Mutating a minibinder against HchA

The target is the bacterial protein/nucleic acid deglycase HchA.

Target sequence: MNILMVLTSHDKLGDTGKKTGFWLEEFAAPYYAFLDAGVNITIASPAGGQPPLDPSSDTPDAQTKDTKRFKEDSEAQERLATTKKLADMKAEDFDSVFYPGGHGPMWDLAVDKNSIELIETFIKQDKPVAFVCHSPAALKNVKIDSEYLVKGKTVTGFSNTEEEAVQLTDVVPFLLEDVLKANGGNYEKSSDWESFVVEDGLLITGQNPASSEEAAKRLMAKIQA

Starting binder sequence: NVMPQPYDSPETAELRAQIRSVMARMARAGYPGNADPGDLLLYHWQLGRLKKAIEADEARRRQ

Predicted complex (target, then binder):
Amino acid sequence: MNILMVLTSHDKLGDTGKKTGFWLEEFAAPYYAFLDAGVNITIASPAGGQPPLDPSSDTPDAQTKDTKRFKEDSEAQERLATTKKLADMKAEDFDSVFYPGGHGPMWDLAVDKNSIELIETFIKQDKPVAFVCHSPAALKNVKIDSEYLVKGKTVTGFSNTEEEAVQLTDVVPFLLEDVLKANGGNYEKSSDWESFVVEDGLLITGQNPASSEEAAKRLMAKIQA
Amino acid sequence: NVMPQPYDSPETAELRAQIRSVMARMARAGYPGNADPGDLLLYHWQLGRLKKAIEADEARRRQ
């Protein structure tokens, strides 16, 4: 089983002067769920090399069992520091793809031609795709047969109320929940900050960081089905 | 509820104390004012995890 993980290369939180990127738990929990299941993992980002990390996701207060494991894992750290360039990835080499979130994807992966074409190719090859938190933004411009991939599908992602709670409603380039709905998705959510994962055909989406491990497990189960 | 309850187990009492500590850190960071958005995500996510841990402890005690 070969799984591709795609991380943002974007580090600027709009015009705020603050940094953003990927959320560490949303990488670490899926990474170790895959690793412990014997999955061959490849990690890519648009720019290659070290993806930018949201600084708040790796503070002492942010630690989980998986982020603590990652901080002691020099091999995983080196793999994350040397991500492949996304343009070099081919869907035929993988059984599926997992997109960790953080706010970064809202700016780069939503419009990255390589990401869009990669997701479209996975779907055309009948392979599942998974996204958590803000990474469903990567679906914004994905189309199959001239229709948005999300049209008519149950999907979730970082909700408008969660975005308001972090005071970024006026900073993000679009509201993720609104875009998923506008593109014809049947958006669903649970209570803010609770684990919530939906699966509709090949599309697996998780609402927030708490959804990371479950989304990874659902992806592995879908590959084996 | 973030306040101690008469019948809390030691585990639930500690979890409520951790919730109060997170809420105090949010207030010191300027919430609801000019708190750092990434820190707000962290704190809300932590509160969610702590709430679920209390629910799990309570469910185990009913078993």
């Amino acid at each position: 089983m070969n799984i591709l993980m795609v991380l943002t290369s974007h580090d600027k939180l709009g015009d705020t002067g603050k940094k953003t990127g990927f959320w560490l738990e949303e990488f670490a929990a899926p990474y170790y769920a895959f690793l412990d299941a014997g999955v061959n993992i490849t990690i890519a980002s648009p720019a290659g090399g070290q993806p930018p990390l949201d600084p708040s996701s790796d503070t002492p207060d942010a630690q989980t069992k998986d982020t603590k494991r990652f901080k002691e894992d020099s091999e995983a750290q080196e793999r994350l520091a040397t991500t492949k360039k996304l343009a070099d990835m081919k869907a035929e080499d993988f059984d599926s793809v997992f997109y960790p979130g953080g706010h970064g994807p809202m700016w780069d992966l939503a419009v990255d031609k390589n990401s869009i074409e990669l997701i479209e190719t996975f779907i055309k090859q009948d392979k599942p795709v998974a996204f958590v938190c803000h990474s469903p933004a990567a679906l914004k411009n994905v189309k199959i047969d001239s229709e948005y991939l999300v049209k008519g599908k149950t999907v979730t992602g970082f909700s408008n109320t969660e975005e308001e709670a972090v005071q970024l409603t006026d900073v993000v380039p679009f509201l993720l929940e609104d875009v998923l709905k506008a593109n014809g998705g049947n958006y669903e959510k649970s209570s803010d900050w609770e684990s919530f994962v939906v699966e509709d055909g090949l599309l697996i989406t998780g609402q927030n960081p708490a959804s990371s491990e479950e989304a990874a497990k659902r992806l592995m189960a879908k590959i084996q089905a | 509820n973030v306040m101690p309850q008469p019948y809390d187990s030691p585990e639930t009492a500690e979890l409520r104390a951790q919730i109060r500590s997170v809420m105090a850190r949010m207030a010191r960071a300027g919430y609801p004012g000019n708190a750092d958005p990434g820190d707000l995500l962290l704190y809300h996510w932590q509160l969610g995890r702590l709430k679920k841990a209390i629910e799990a402890d309570e469910a185990r005690r009913r078993q």

All structures and binding outcomes here are computed predictions, and none comes from an experiment.

Problem: What does R25W/L41P do to the starting binder, our first parent sequence?

Solution: Predicted affinity falls sharply, and no reliable bound pose emerges. In the parent sequence, binder Arg25 forms a salt bridge with target Asp61, while Leu41 in helix 2 rests against target Trp23, Phe158, Val166 and Trp193. Tryptophan removes the charge and proline tends to disrupt helices, so either could be responsible.

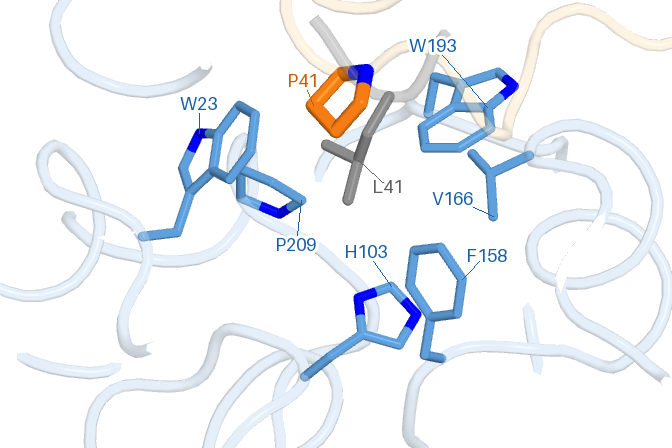
L41P, overlaid on the parent pose near target Trp23, Phe158 and Trp193, with the old side chain gray, the new one orange and target residues blue. Here and below, any dashes link polar atoms that lie close in one sampled model; the text counts only contacts that most of the models share.

Problem: How does R25M/P32E/L41A/R49H compare?

Solution: The result is a steep fall in predicted affinity, with no dependable pose. The binder gives up the Arg25 charge again, and alanine probably underfills the hydrophobic space around Leu41. Also replaced are binder Pro32, whose backbone hydrogen-bonds to target Gln167, and Arg49, which only grazes the target.

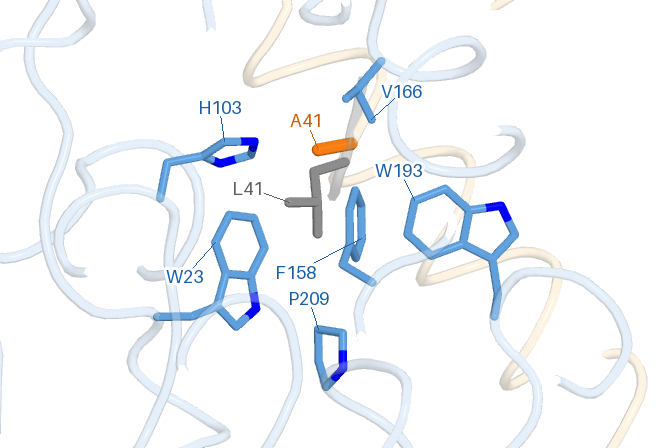
L41A beside target Trp23, Phe158, Val166 and Trp193.

Problem: What follows from G33S/A35Q/L42M/R49E?

Solution: Predicted affinity falls. Binder Met42 keeps leucine's contacts with target Trp23, Asp61 and Ala62, and the other mutated positions touch the target lightly at most. Elsewhere, binder His44 leaves target Ala165, but new packing appears, including Trp45 against target Ala210. These contacts do not clearly explain the decline.

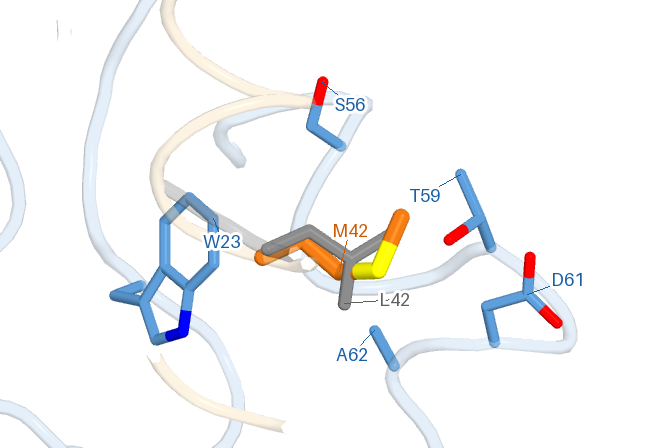
L42M beside target Trp23, Asp61 and Ala62.

Problem: What happens when helix 2 carries D39N/L41D/H44K/W45Y?

Solution: This candidate's predicted affinity drops heavily, and its placement is uncertain. In the parent sequence, Asp39 hydrogen-bonds to target Ser56, His44 lies against target Ala165 and Trp193, and Trp45 covers target Trp23, Glu25, Thr64 and Pro209. Burying a charge at binder position 41 is probably costly, though all these sites change together.

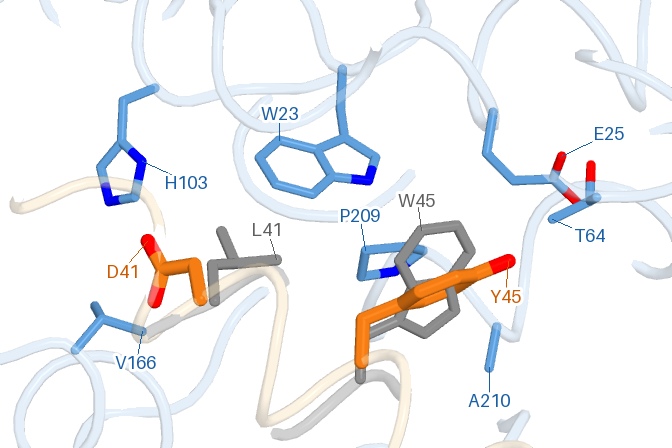
W45Y and L41D, overlaid on the parent pose near target Trp23, Val166 and Pro209.

Problem: What is the effect of R49D/K52E?

Solution: Predicted affinity falls a long way, leaving no trustworthy pose. Binder Lys52 had formed a salt bridge with target Glu194, and Arg49 lay near target Asp61. Both mutations put negative charge near acidic residues, so repulsion is a plausible cause.

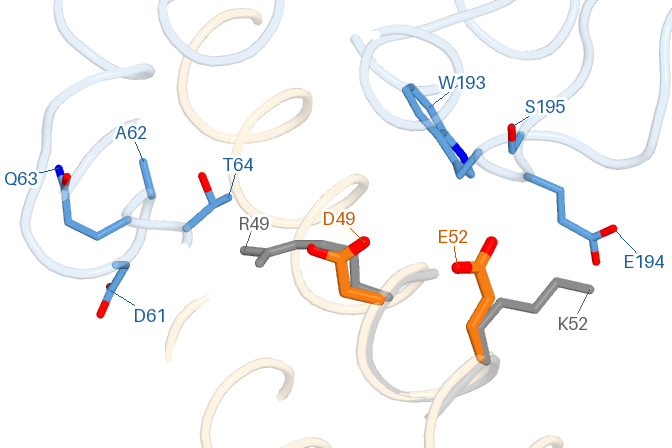
R49D and K52E, overlaid on the parent pose near target Asp61 and Glu194.

Problem: How does the candidate L41F/W45V fare?

Solution: Predicted affinity holds about level, and the parent sequence stays. Binder Phe41 keeps leucine's partners and also reaches target His103, Cys133 and Pro209. The smaller Val45 meets only target Trp193 and Pro209, giving up Trp23, Glu25 and Thr64. Extra packing at one position may offset the loss at the other.

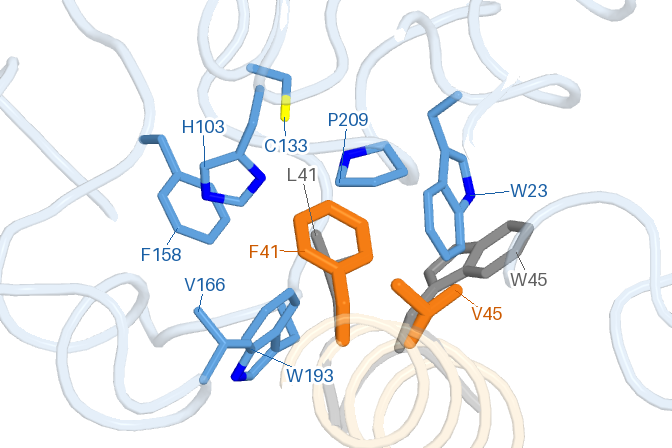
L41F and W45V among target Trp23, His103, Cys133, Trp193 and Pro209.

Problem: What comes of the loop mutations Y7H/Y31A?

Solution: Predicted affinity rises, and this candidate becomes the parent sequence. Binder position 7 makes no lasting target contact before or after, and Ala31 loses tyrosine's faint touch on target Gln167. The backbone hydrogen bond to that glutamine moves from binder Pro32 to Gly30, while binder Gln46 loses its hold on target Asp61. The loop may settle differently, but the contacts leave the gain unexplained.

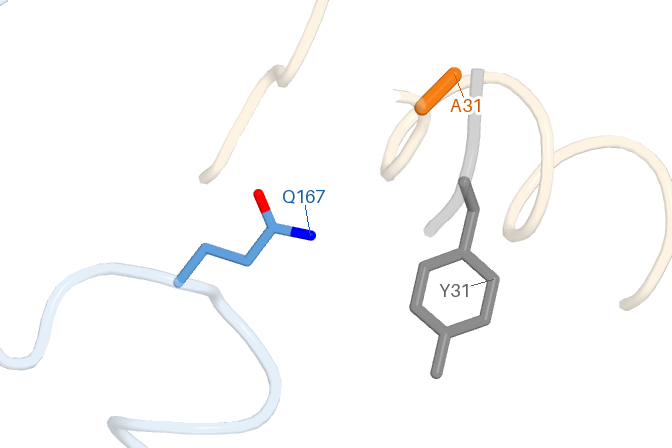
Y31A near target Gln167.

Problem: How does the new parent sequence respond to D39L/L42Y/Q46N/R49F?

Solution: It suffers a large fall in predicted affinity. Binder Leu39 lies against target Ser56 without aspartate's hydrogen bonds. Phe49 loses the hydrogen bond that Arg49 makes to the target Gln63 backbone in this parent, and Asn46 has no steady partner. Binder Tyr42 keeps leucine's packing and adds a hydrogen bond to the target Asp61 backbone, but the lost polar contacts may outweigh it.

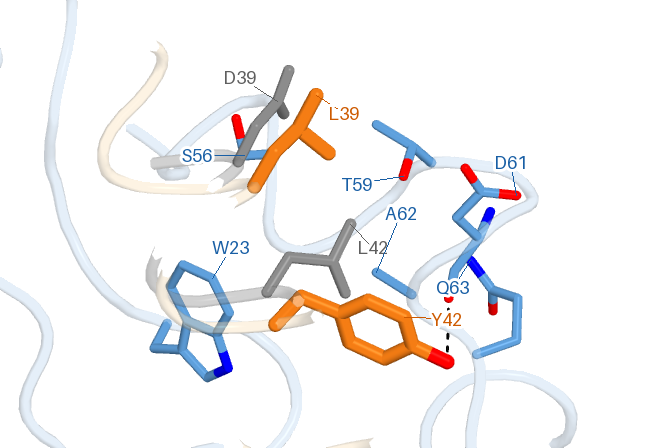
L42Y and D39L near target Trp23, Ser56 and Asp61.

Problem: Where does D36W/D39S/L40M/W45I leave the binder?

Solution: Predicted affinity falls far, with no convincing pose. Binder Asp36 had only brushed target Lys18 and Ser56, but Asp39 bonded to that serine, Leu40 sat against target Val166 and Gln167, and Trp45 covered a broad patch. Shortening the side chains at 39 and 45 may cost contact, though no mutation is tested alone.

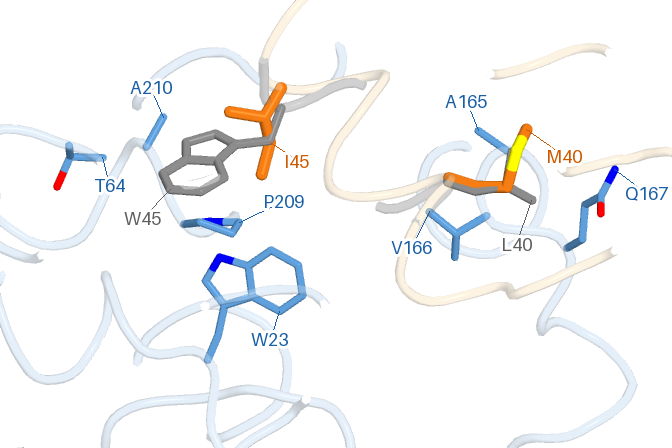
W45I and L40M near target Trp23, Val166, Gln167 and Pro209.

Problem: What does D39E/L41Y/H44N/R49S do?

Solution: There is little change in predicted affinity, so the parent sequence is kept. Binder Tyr41 reaches the same extra residues as phenylalanine did, and its hydroxyl can account for a new hydrogen bond to target Glu26. Meanwhile, binder Glu39 only skims target Ser56, Asn44 keeps target Trp193 but loses Ala165, and Ser49 loses the bond to target Gln63. Gains and losses may cancel.

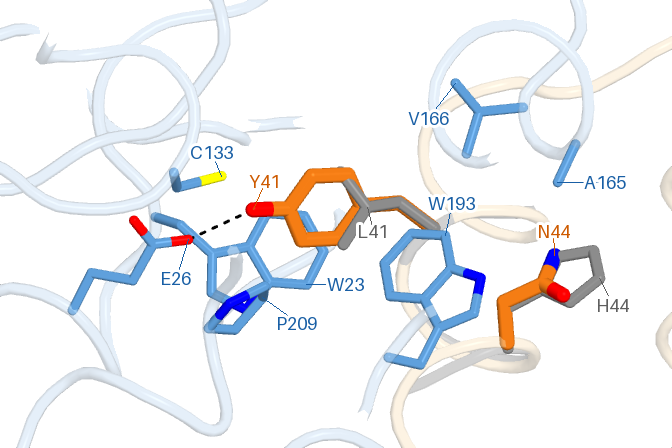
L41Y and H44N near target Trp23, Glu26, Ala165 and Trp193.

Problem: What about H44K/W45R?

Solution: Predicted affinity plunges, and the binder cannot be placed reliably. Its His44 and Trp45 rings had rested on a largely nonpolar surface that includes target Ala165, Trp193, Trp23 and Pro209. Flexible, charged side chains probably cover it poorly and are costly to withdraw from water.

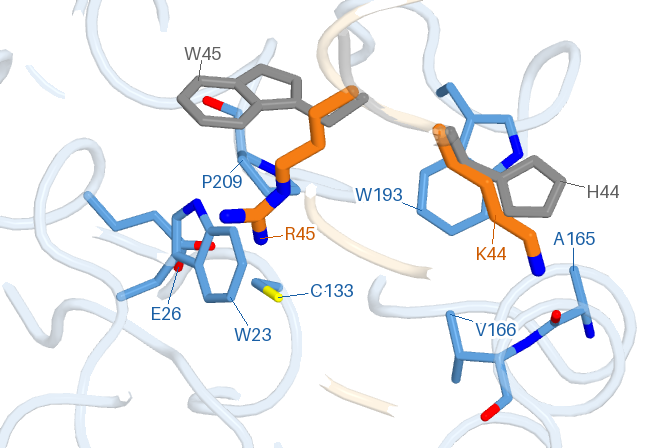
W45R and H44K, overlaid on the parent pose near target Trp23, Ala165, Trp193 and Pro209.

Problem: How does N34D/K52R compare with the parent sequence?

Solution: Predicted affinity is essentially unchanged, and neither mutation is kept. Binder position 34 stays without a steady partner. Where Lys52 simply lay against target Glu194 in this parent, Arg52 forms a salt bridge with it and hydrogen-bonds to the target Trp193 backbone. These added bonds bring no clear benefit.

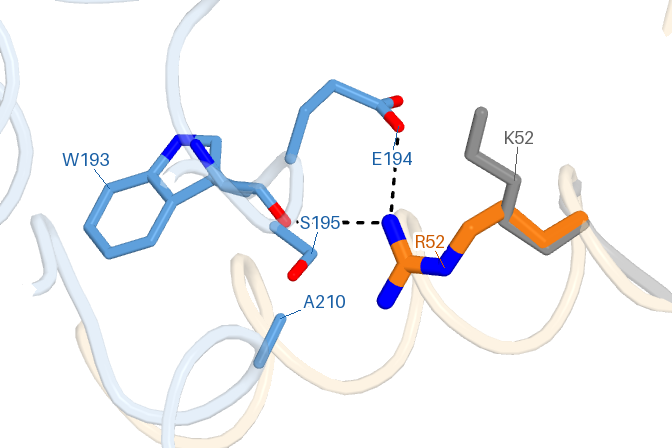
K52R beside target Trp193 and Glu194.

Problem: What results from L42Q/R49A?

Solution: A large fall in predicted affinity follows, with no credible pose. Polar glutamine replaces the binder leucine that packed against target Trp23, Asp61 and Ala62, and alanine cannot supply arginine's side-chain hydrogen bonding. An earlier candidate held level with serine at 49, which makes L42Q the likelier cause without proving it.

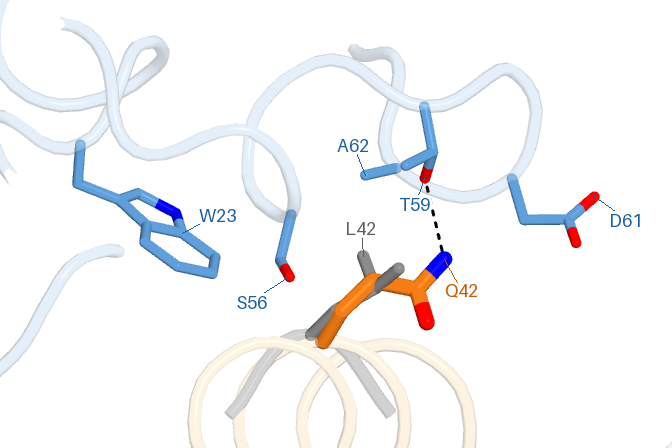
L42Q near target Trp23, Asp61 and Ala62.

Problem: What is the outcome of D36Y/L41H?

Solution: Predicted affinity falls steeply, and the pose is unresolved. Binder Asp36 had been only in light contact with the target, whereas Leu41 sat among hydrophobic residues. Histidine is aromatic but more polar than phenylalanine or tyrosine, and may suit that pocket poorly. The bulky Tyr36 could also contribute.

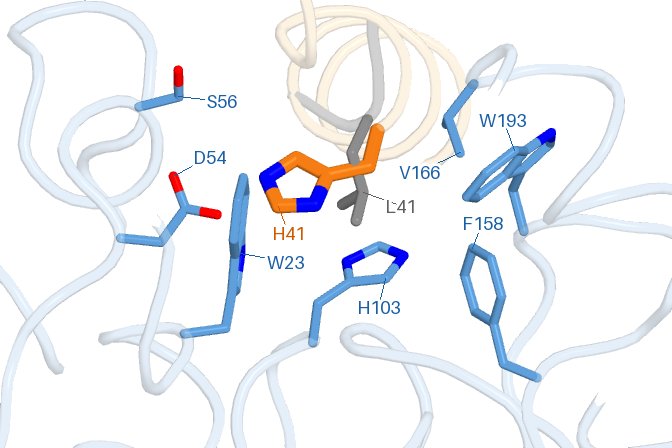
L41H, overlaid on the parent pose near target Trp23, Phe158, Val166 and Trp193.

Problem: How does N34D/A35V/Q46L/G48N perform?

Solution: Predicted affinity rises, making this the new parent sequence. Glycine at binder position 48 had no steady contact, but asparagine packs against target Trp193 and hydrogen-bonds to its backbone. Binder Asp34 gains a backbone hydrogen bond to target Lys18, while Val35 and Leu46 remain marginal. The Gly30 bond to target Gln167 is lost, but helix 1 engages further, with binder Glu14 pairing with target Lys68 and Gln18 bonding to the target Asp61 backbone. Asn48 is a plausible contributor, although the credit belongs to the set.

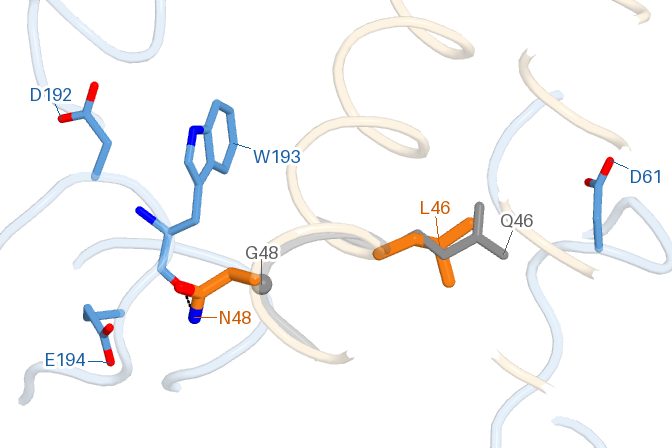
G48N and Q46L near target Trp193 and Asp61.

Problem: What does R25S/W45V do to this parent sequence?

Solution: Predicted affinity falls. Binder Ser25 loses arginine's salt bridge to target Asp61 and its packing on target Thr59, and the neighboring binder Ser21 and Val22 also lose contacts with that aspartate. Binder Val45 retains only target Pro209. Valine was tolerated alongside Phe41, but here no larger neighbor compensates, so both mutations may contribute.

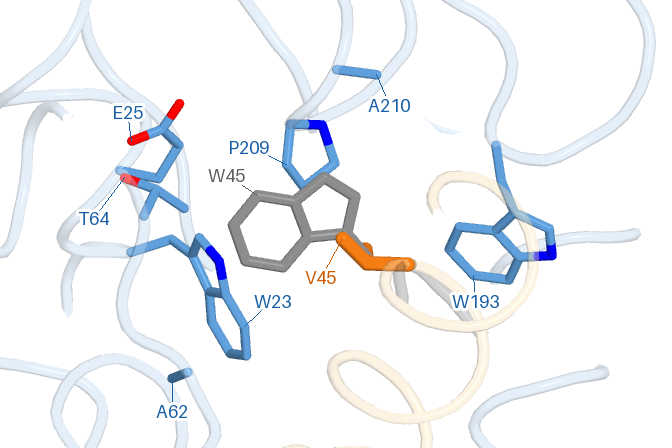
W45V near target Trp23, Glu25, Thr64 and Pro209.

The best design overall is the starting binder with Y7H/Y31A/N34D/A35V/Q46L/G48N. Its predicted affinity is far above that of the start, and its interface is modelled with confidence.

Final binder sequence: NVMPQPHDSPETAELRAQIRSVMARMARAGAPGDVDPGDLLLYHWLLNRLKKAIEADEARRRQ

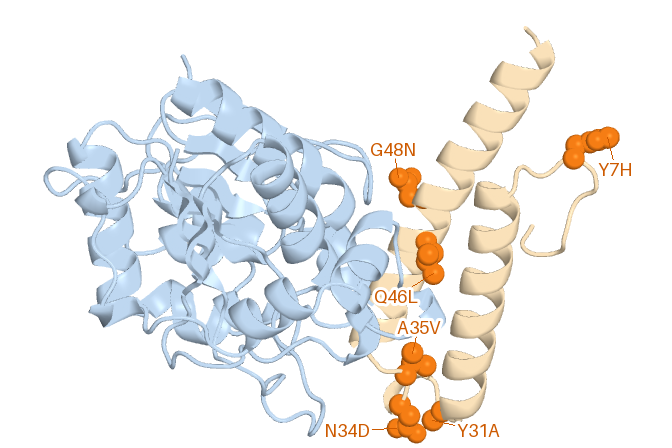
The final complex, with the target pale blue, the binder pale orange and the side chains that differ from the start as orange spheres.

The predictions favor a hydrophobic core on binder helix 2: Pro37, Leu40, Leu41, Leu42 and Trp45, supported by His44. Position 41, facing target Trp23, Phe158, Val166 and Trp193, suits leucine, and candidates with phenylalanine or tyrosine there hold level. Leucine remains the favored choice at 42, and a broad aromatic side chain at 45.

Around this core, the predictions favor polar partners: binder Arg25 and its helix 1 neighbors for target Asp61, binder Asp39 for target Ser56, binder Asn48 for target Trp193, and positive side chains at binder positions 51 and 52 for target Glu194. They disfavor proline, alanine, aspartate or histidine at 41, glutamine at 42, positive charges at 44 and 45, acidic residues at 49 and 52, and removal of Arg25. Every candidate combines mutations, so these single-position preferences remain inferences.